The target was a fungal histidine phosphotransfer protein.

Target sequence: MDDEDDHEFSHSIVLDYFKQAETTFEDMDIALEAKNLRELSRLGHFLKGSSAAIGLRKVKATCEKIQNIGNCKDGENVLTVKDALSRIIPLLPQVKAEYFEAEEYLKTFYEEQEGR

Starting nanobody (numbered sequentially, as is the target): QVQLVESGGGSVQAGGSLRLSCVASGDTSSVRTLGWFRQAPGKEREGVAALRRRARITYYADSVKGRFTVSLDNAKNTVYLQMNSLKPEDTALYYCAAATNLLTRYDNLDDYDYWGQGTQVTVSA

A model of the two together, with the target as the first chain:
Amino acid sequence: MDDEDDHEFSHSIVLDYFKQAETTFEDMDIALEAKNLRELSRLGHFLKGSSAAIGLRKVKATCEKIQNIGNCKDGENVLTVKDALSRIIPLLPQVKAEYFEAEEYLKTFYEEQEGR
Amino acid sequence: QVQLVESGGGSVQAGGSLRLSCVASGDTSSVRTLGWFRQAPGKEREGVAALRRRARITYYADSVKGRFTVSLDNAKNTVYLQMNSLKPEDTALYYCAAATNLLTRYDNLDDYDYWGQGTQVTVSA
């Protein structure tokens, strides 16, 4: 779980983030099925920024990998389309798992503030 | 209102497999999470697996990880629980549940708004 302090954000901002993340994951699934690396990179970049703003380090880091690999880059190396797609396949379940852990943490935090 | 009807339960020997189905009907567009719960005789109802419809995020109880798989066929409004490598301790009445709230905890019974009647799974040694 990311250890940044999330309680400084209003509940409504975090709920908006959850809604955006669900839509983004749905769009990532569609893009991967269509083998659309450019869209995967765009979606990775978008969720990276949103996750950074909330302080979710693991989700941000995995989104950055998706962004870069979707651009067919691995550091200085250029990836083929086939290699980039094969590398993104395991990253989607990884980022979803990281997101779910963060979501559960945040939901518990706000439930405690609201008296359950 | 959402109605949930489970099917596919039965008796199998340990090591066997079963596939449970849960057909959702009614105002299913409001459903955000579909979950599977079970209740063994003399025990509390417990969460087994869940699936977030849009994000396709899945969750499993530790006791079933690697053996059970939850999946969804949106065209049929049907959620499945594929149960492999079944053990006698999996014997229970299995319930399908649906939640409409974004903040549903997968294993919290109180977060689910709609429930099916259950289907019995019996695993003999």

Every structure and every effect on binding described here was predicted by computation, and none was measured.

The first variant, R52Q/R105Y, changed two arginines of the starting nanobody, which served as the template, the best design so far. Binder R52 in CDR2 had formed salt bridges with target E22 and E103, close to target K107. Binder R105 in CDR3 had hydrogen-bonded to target T108 and paired with E111. Predicted binding was weaker, and the template was kept. The complex could not be modelled reliably. Lost charge pairing was a plausible cause, but neither mutation could be singled out.

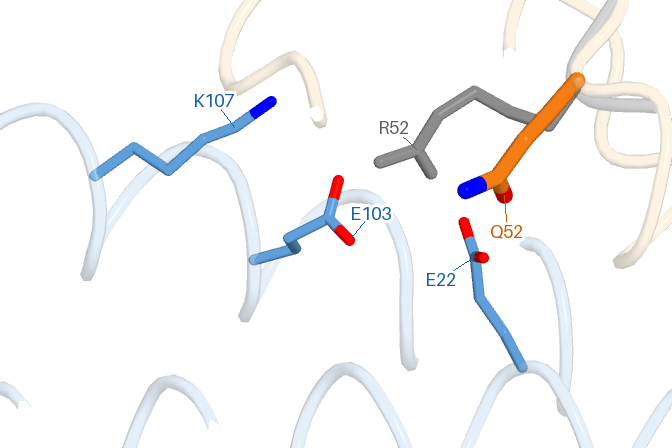
R52Q overlaid on the template's pose, with the old side chain gray, the new one orange, and target E22, E103 and K107 blue. In every panel, a dashed line is a polar contact in that particular model; the text counts only contacts that most of the models share.

I57S replaced a CDR2 isoleucine that lay against target F25, K96, Y99 and F100. The mutation was predicted to be harmful. No dependable binding geometry emerged, but a small, polar serine probably covered this largely aromatic patch poorly.

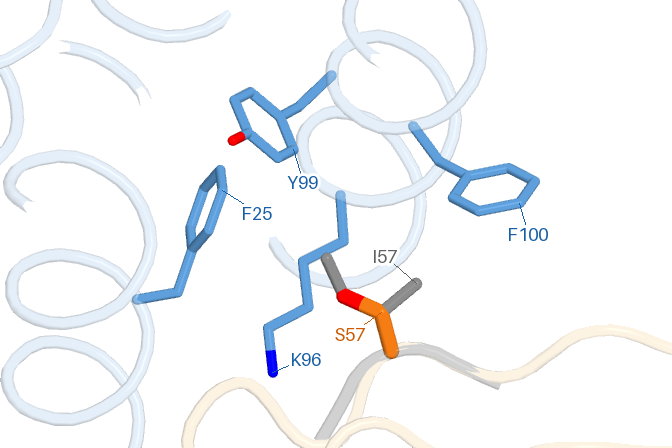
I57S overlaid on the template's pose, with target F25, K96, Y99 and F100.

A55Y/R105L altered binder A55, which touched target E22 and F25 and made a backbone hydrogen bond to K96, along with R105, the partner of target T108 and E111. The pair was computed to be unfavorable, and the nanobody's placement was uncertain. Tyrosine may have crowded the alanine's site, the lost salt bridge may have mattered, or both.

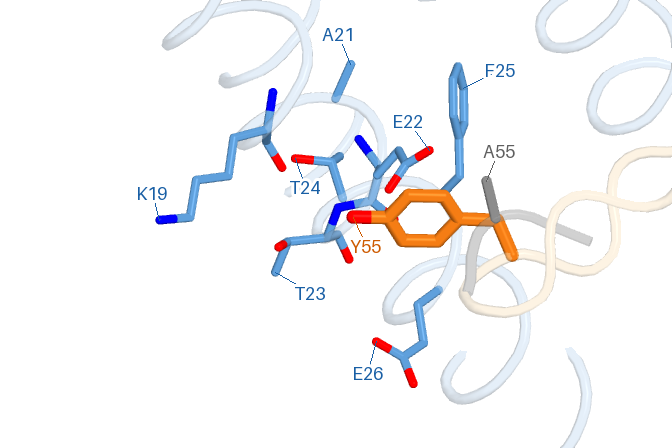
A55Y overlaid on the template's pose, near target E22, F25 and E26.

R54N exchanged the CDR2 arginine that formed a salt bridge with target E26. This variant was predicted to bind more weakly. Its contacts could not be established, though asparagine, being short and neutral, was unlikely to replace the arginine's attraction to glutamate.

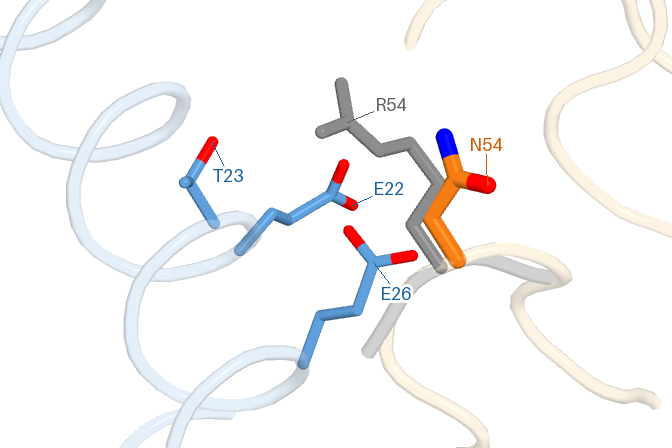
R54N overlaid on the template's pose, with target E22, T23 and E26.

R52M changed only the arginine that paired with target E22 and E103. It was predicted to diminish binding and gave no trustworthy model of the complex. Methionine retained much of arginine's length, which suggested that the charged tip was what counted.

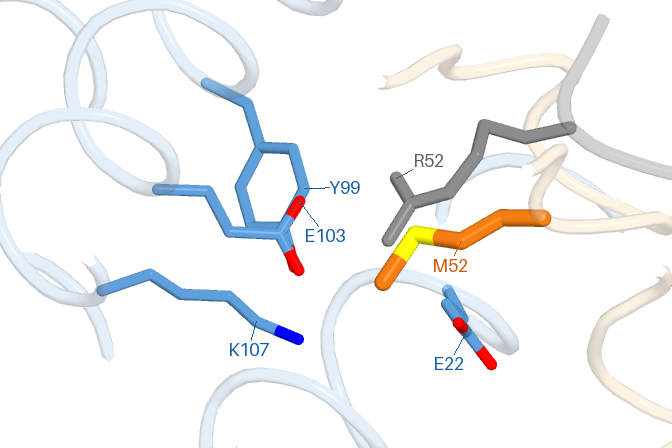
R52M with target E22, Y99, E103 and K107.

I57V trimmed one carbon from the side chain resting on target F25, K96, Y99 and F100. Predicted binding was weaker, with no settled pose. Since valine is also hydrophobic and branched, the position seemed to need reach as well as nonpolar character.

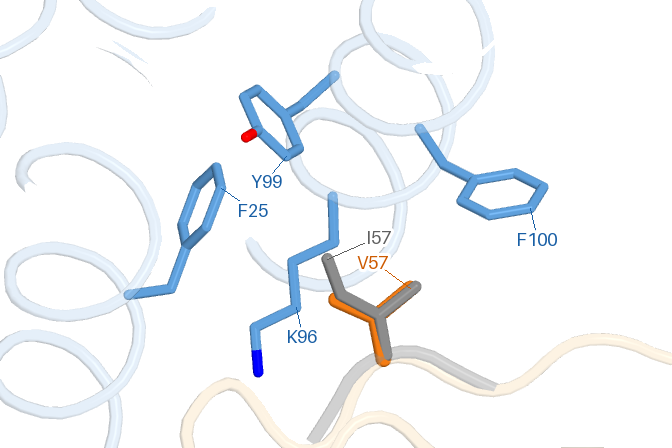
I57V overlaid on the template's pose, with target F25, K96, Y99 and F100.

T104K replaced a CDR3 threonine whose backbone hydrogen-bonded to target K107. The change was computed to be unfavorable, and the new contacts were unresolved. A backbone bond alone did not explain this, although the added positive charge may have been repelled by target K107.

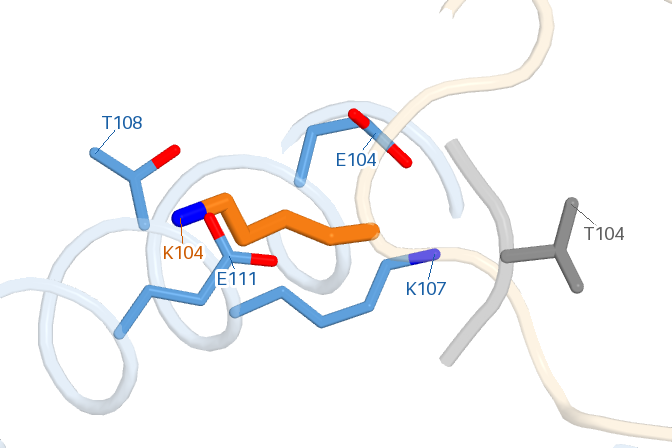
T104K overlaid on the template's pose, with target E104, K107, T108 and E111.

R54Y put an aromatic ring in place of the arginine paired with target E26. It was predicted to be harmful, and the binding mode remained unclear. With both a small and a large neutral residue faring worse here, charge appeared more important than bulk.

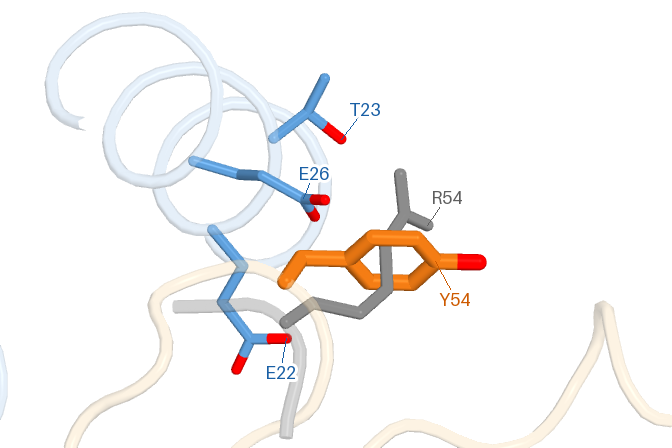
R54Y with target E22, T23 and E26.

R105F changed only the arginine that engaged target T108 and E111. The variant was predicted to bind more weakly and could not be positioned with confidence. Phenylalanine's side chain could supply neither the hydrogen bond nor the salt bridge, which probably accounted for the loss.

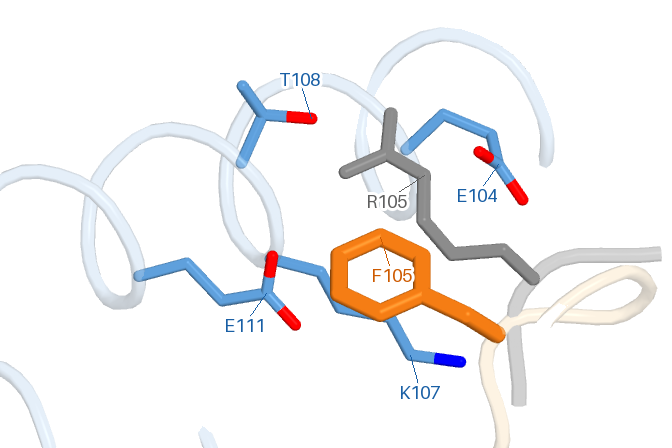
R105F with target E104, K107, T108 and E111.

R54N/L103W removed the partner of target E26 and enlarged binder L103, a CDR3 residue nestled against target L15, F18 and K107. The combination was predicted to diminish binding, and no reliable structure resulted. R54N had already been unfavorable alone, so the tryptophan's own effect was unknown.

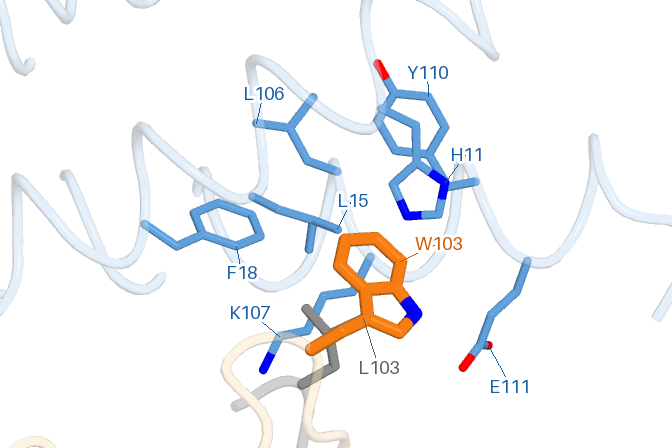
L103W with target H11, L15, F18, K107 and Y110.

R52L/L103I replaced the arginine bridging target E22 and E103 and reshaped the leucine beside target L15, F18 and K107. Predicted binding was weaker, and the arrangement of the chains was uncertain. Given R52M, losing the charge could have been enough, whatever the isoleucine contributed.

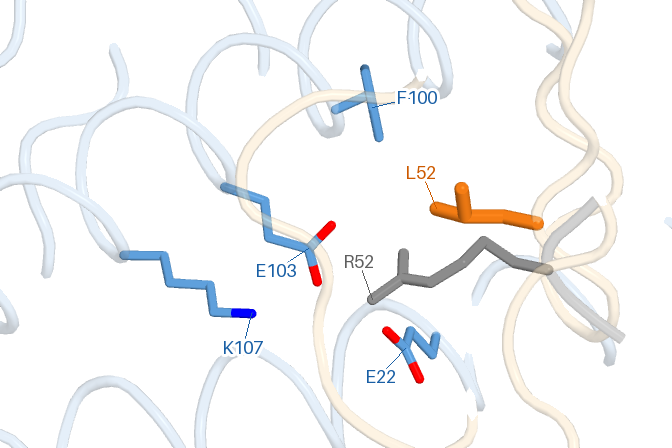
R52L with target E22, F100, E103 and K107.

L103E/N108R introduced opposite charges into CDR3. Binder L103 had touched target L15, F18 and K107, whereas binder N108 had made no lasting contact. This variant was predicted to bind far more tightly and became the template. The new glutamate hydrogen-bonded to target H11 while still lying against L15, and the new arginine formed a salt bridge with target E111. These polar pairings likely anchored the loop better, but the gain could not be assigned to either mutation alone.

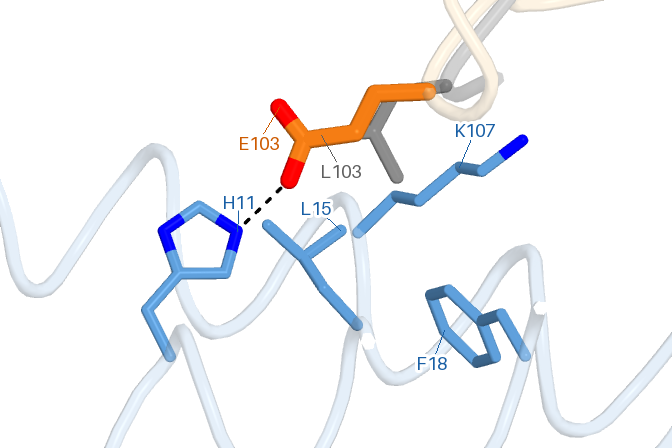
L103E with target H11, L15, F18 and K107.

I57G/R105N removed the side chain covering target F25, K96, Y99 and F100 and also shortened binder R105. In the new template, that arginine formed salt bridges with target E104 and E111, leaned on K107 and hydrogen-bonded to T108. The pair was predicted to be very harmful and yielded no credible pose. Stripping a hydrophobic contact from CDR2 and a charged one from CDR3 probably loosened both loops.

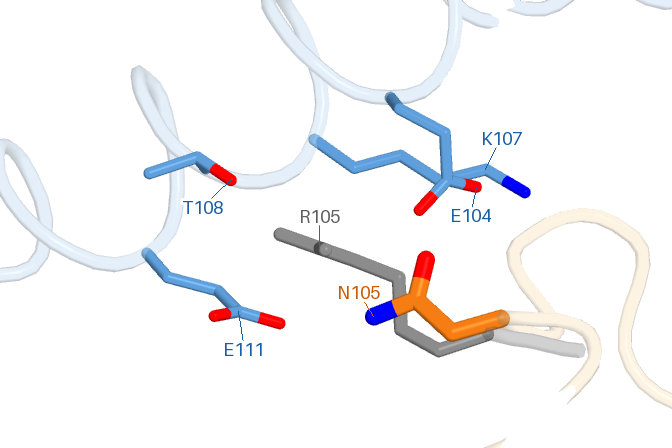
R105N overlaid on the template's pose, with target E104, K107, T108 and E111.

I57F/R105G enlarged the isoleucine on the target's aromatic patch and deleted the arginine side chain that reached target E104, K107, T108 and E111. Predicted binding was much weaker, and the interface could not be defined. Loss of R105 was a likely cause, though this variant could not separate it from the effect of the phenylalanine.

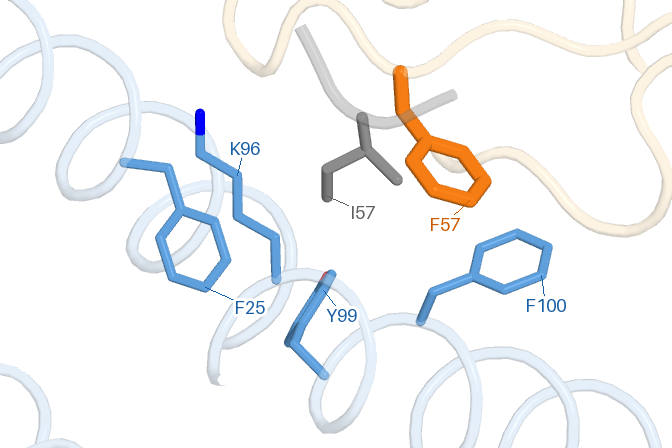
I57F with target F25, K96, Y99 and F100.

Y106V substituted a smaller residue for a CDR3 tyrosine that rested on target F100. It was predicted to be helpful and was carried forward. Valine kept the contact with F100. Elsewhere, binder R52 gained a salt bridge with target E104, while binder A55 lost touch with target E22. The compact side chain may have let neighboring residues settle into better positions.

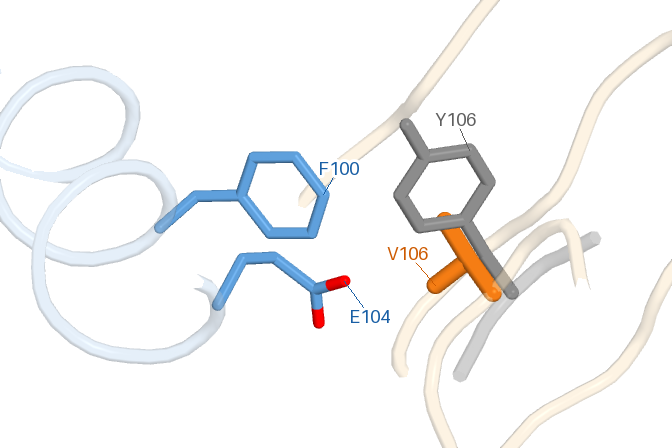
Y106V with target F100 and E104.

L102I moved the branch point of a CDR3 leucine that touched target L15 and K19 and made a backbone hydrogen bond to K107. The mutation was predicted to boost binding and joined the template. Isoleucine kept the K19 contact and the backbone bond but met target F18 instead of L15, and binder R105 added close packing against target E111. With hydrophobicity nearly unchanged, a better fit of shape was the likely reason.

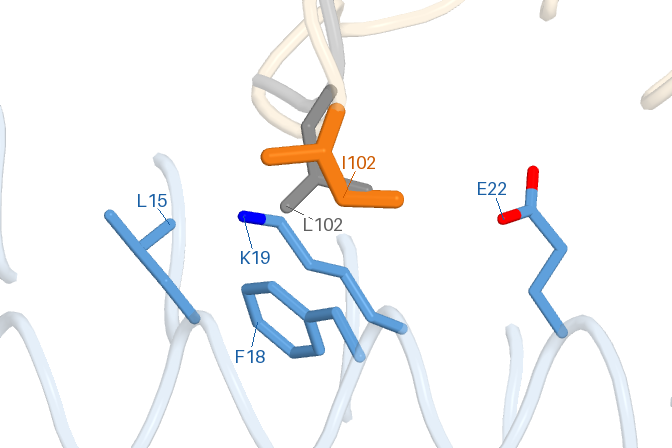
L102I with target L15, F18, K19 and E22.

I57F was then made alone, at an isoleucine that now contacted target K96, Y99 and F100. It was predicted to be harmless, leaving binding about the same, and was not adopted. Phenylalanine lay against target K96, A97 and F100. Binder R52 and A55 gained contact with target F100, and binder R54 hydrogen-bonded to target T23. In exchange, binder Y59 left F100, while target E104 lost its salt bridge to binder R52 and its packing with binder R105. These shifts apparently cancelled out. The result also pointed to R105G as the main liability in I57F/R105G, although the template had since changed.

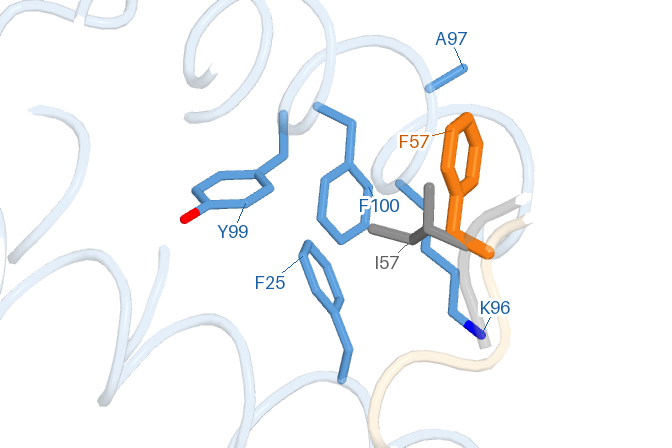
I57F with target F25, K96, A97, Y99 and F100.

R54K/Y59G altered two CDR2 residues. Binder R54 had lain along target E22 and E26, forming a salt bridge with the latter, and binder Y59 had rested on target F100. The variant was computed to be strongly unfavorable and was set aside. Lysine still touched E26 but made no salt bridge, and glycine only grazed F100. The salt bridges from binder R32 to target E22 and from binder R52 to target E104 disappeared, as did the contact of binder A55 with target F25. New interactions of binder A50, K65 and V106 with target F100, E101 and E104, respectively, evidently did not compensate. The interface seemed to have shifted, and either mutation could have been responsible.

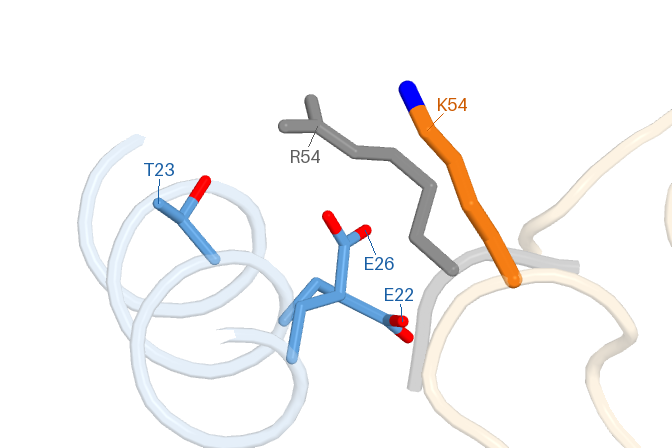
R54K with target E22, T23 and E26.

The best design overall carried L102I/L103E/Y106V/N108R, all in CDR3. It was predicted to bind far more tightly than the starting nanobody, and its interface was modelled with confidence.

Final sequence: QVQLVESGGGSVQAGGSLRLSCVASGDTSSVRTLGWFRQAPGKEREGVAALRRRARITYYADSVKGRFTVSLDNAKNTVYLQMNSLKPEDTALYYCAAATNIETRVDRLDDYDYWGQGTQVTVSA

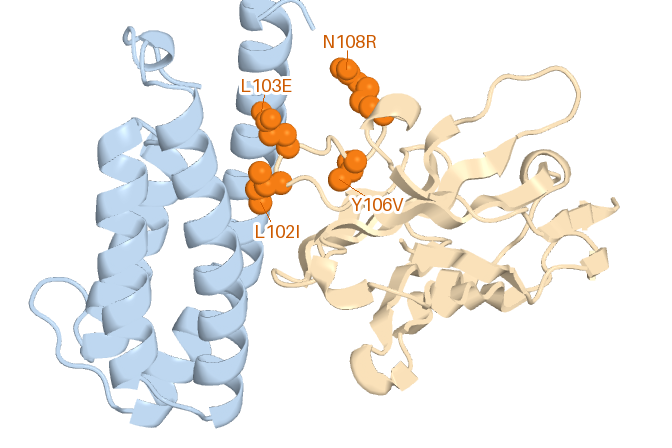
The whole final complex, with the target pale blue, the binder pale orange and the side chains that differ from the start as orange spheres.

The predictions favored a binder that met this target's helical glutamates with arginines. In the final model, binder R32 paired with target E22, R52 with target E103 and E104, R54 with target E26, and both R105 and R108 with target E111. Binder E103 added a hydrogen bond to target H11, although its benefit was seen only together with R108. The backbone at binder positions 102 and 104 held target K107.

Among these polar contacts, the predictions favored hydrophobic side chains of suitable size. Binder position 57 needed a large one against the patch around target K96 and F100, with isoleucine and phenylalanine performing about equally. Valine was preferred to tyrosine at binder position 106, beside target F100, and isoleucine to leucine at position 102, beside target F18 and K19. Binder A55 and Y59 completed the packing against target F25 and F100.

The clearest changes to avoid, by these predictions, were neutral replacements for binder R52, R54 or R105, a smaller residue at position 57, and lysine at position 104. A55Y, R54K, Y59G, L103W and L103I appeared only in pairs with weaker predicted binding, so they warranted caution, but their individual effects remained unknown.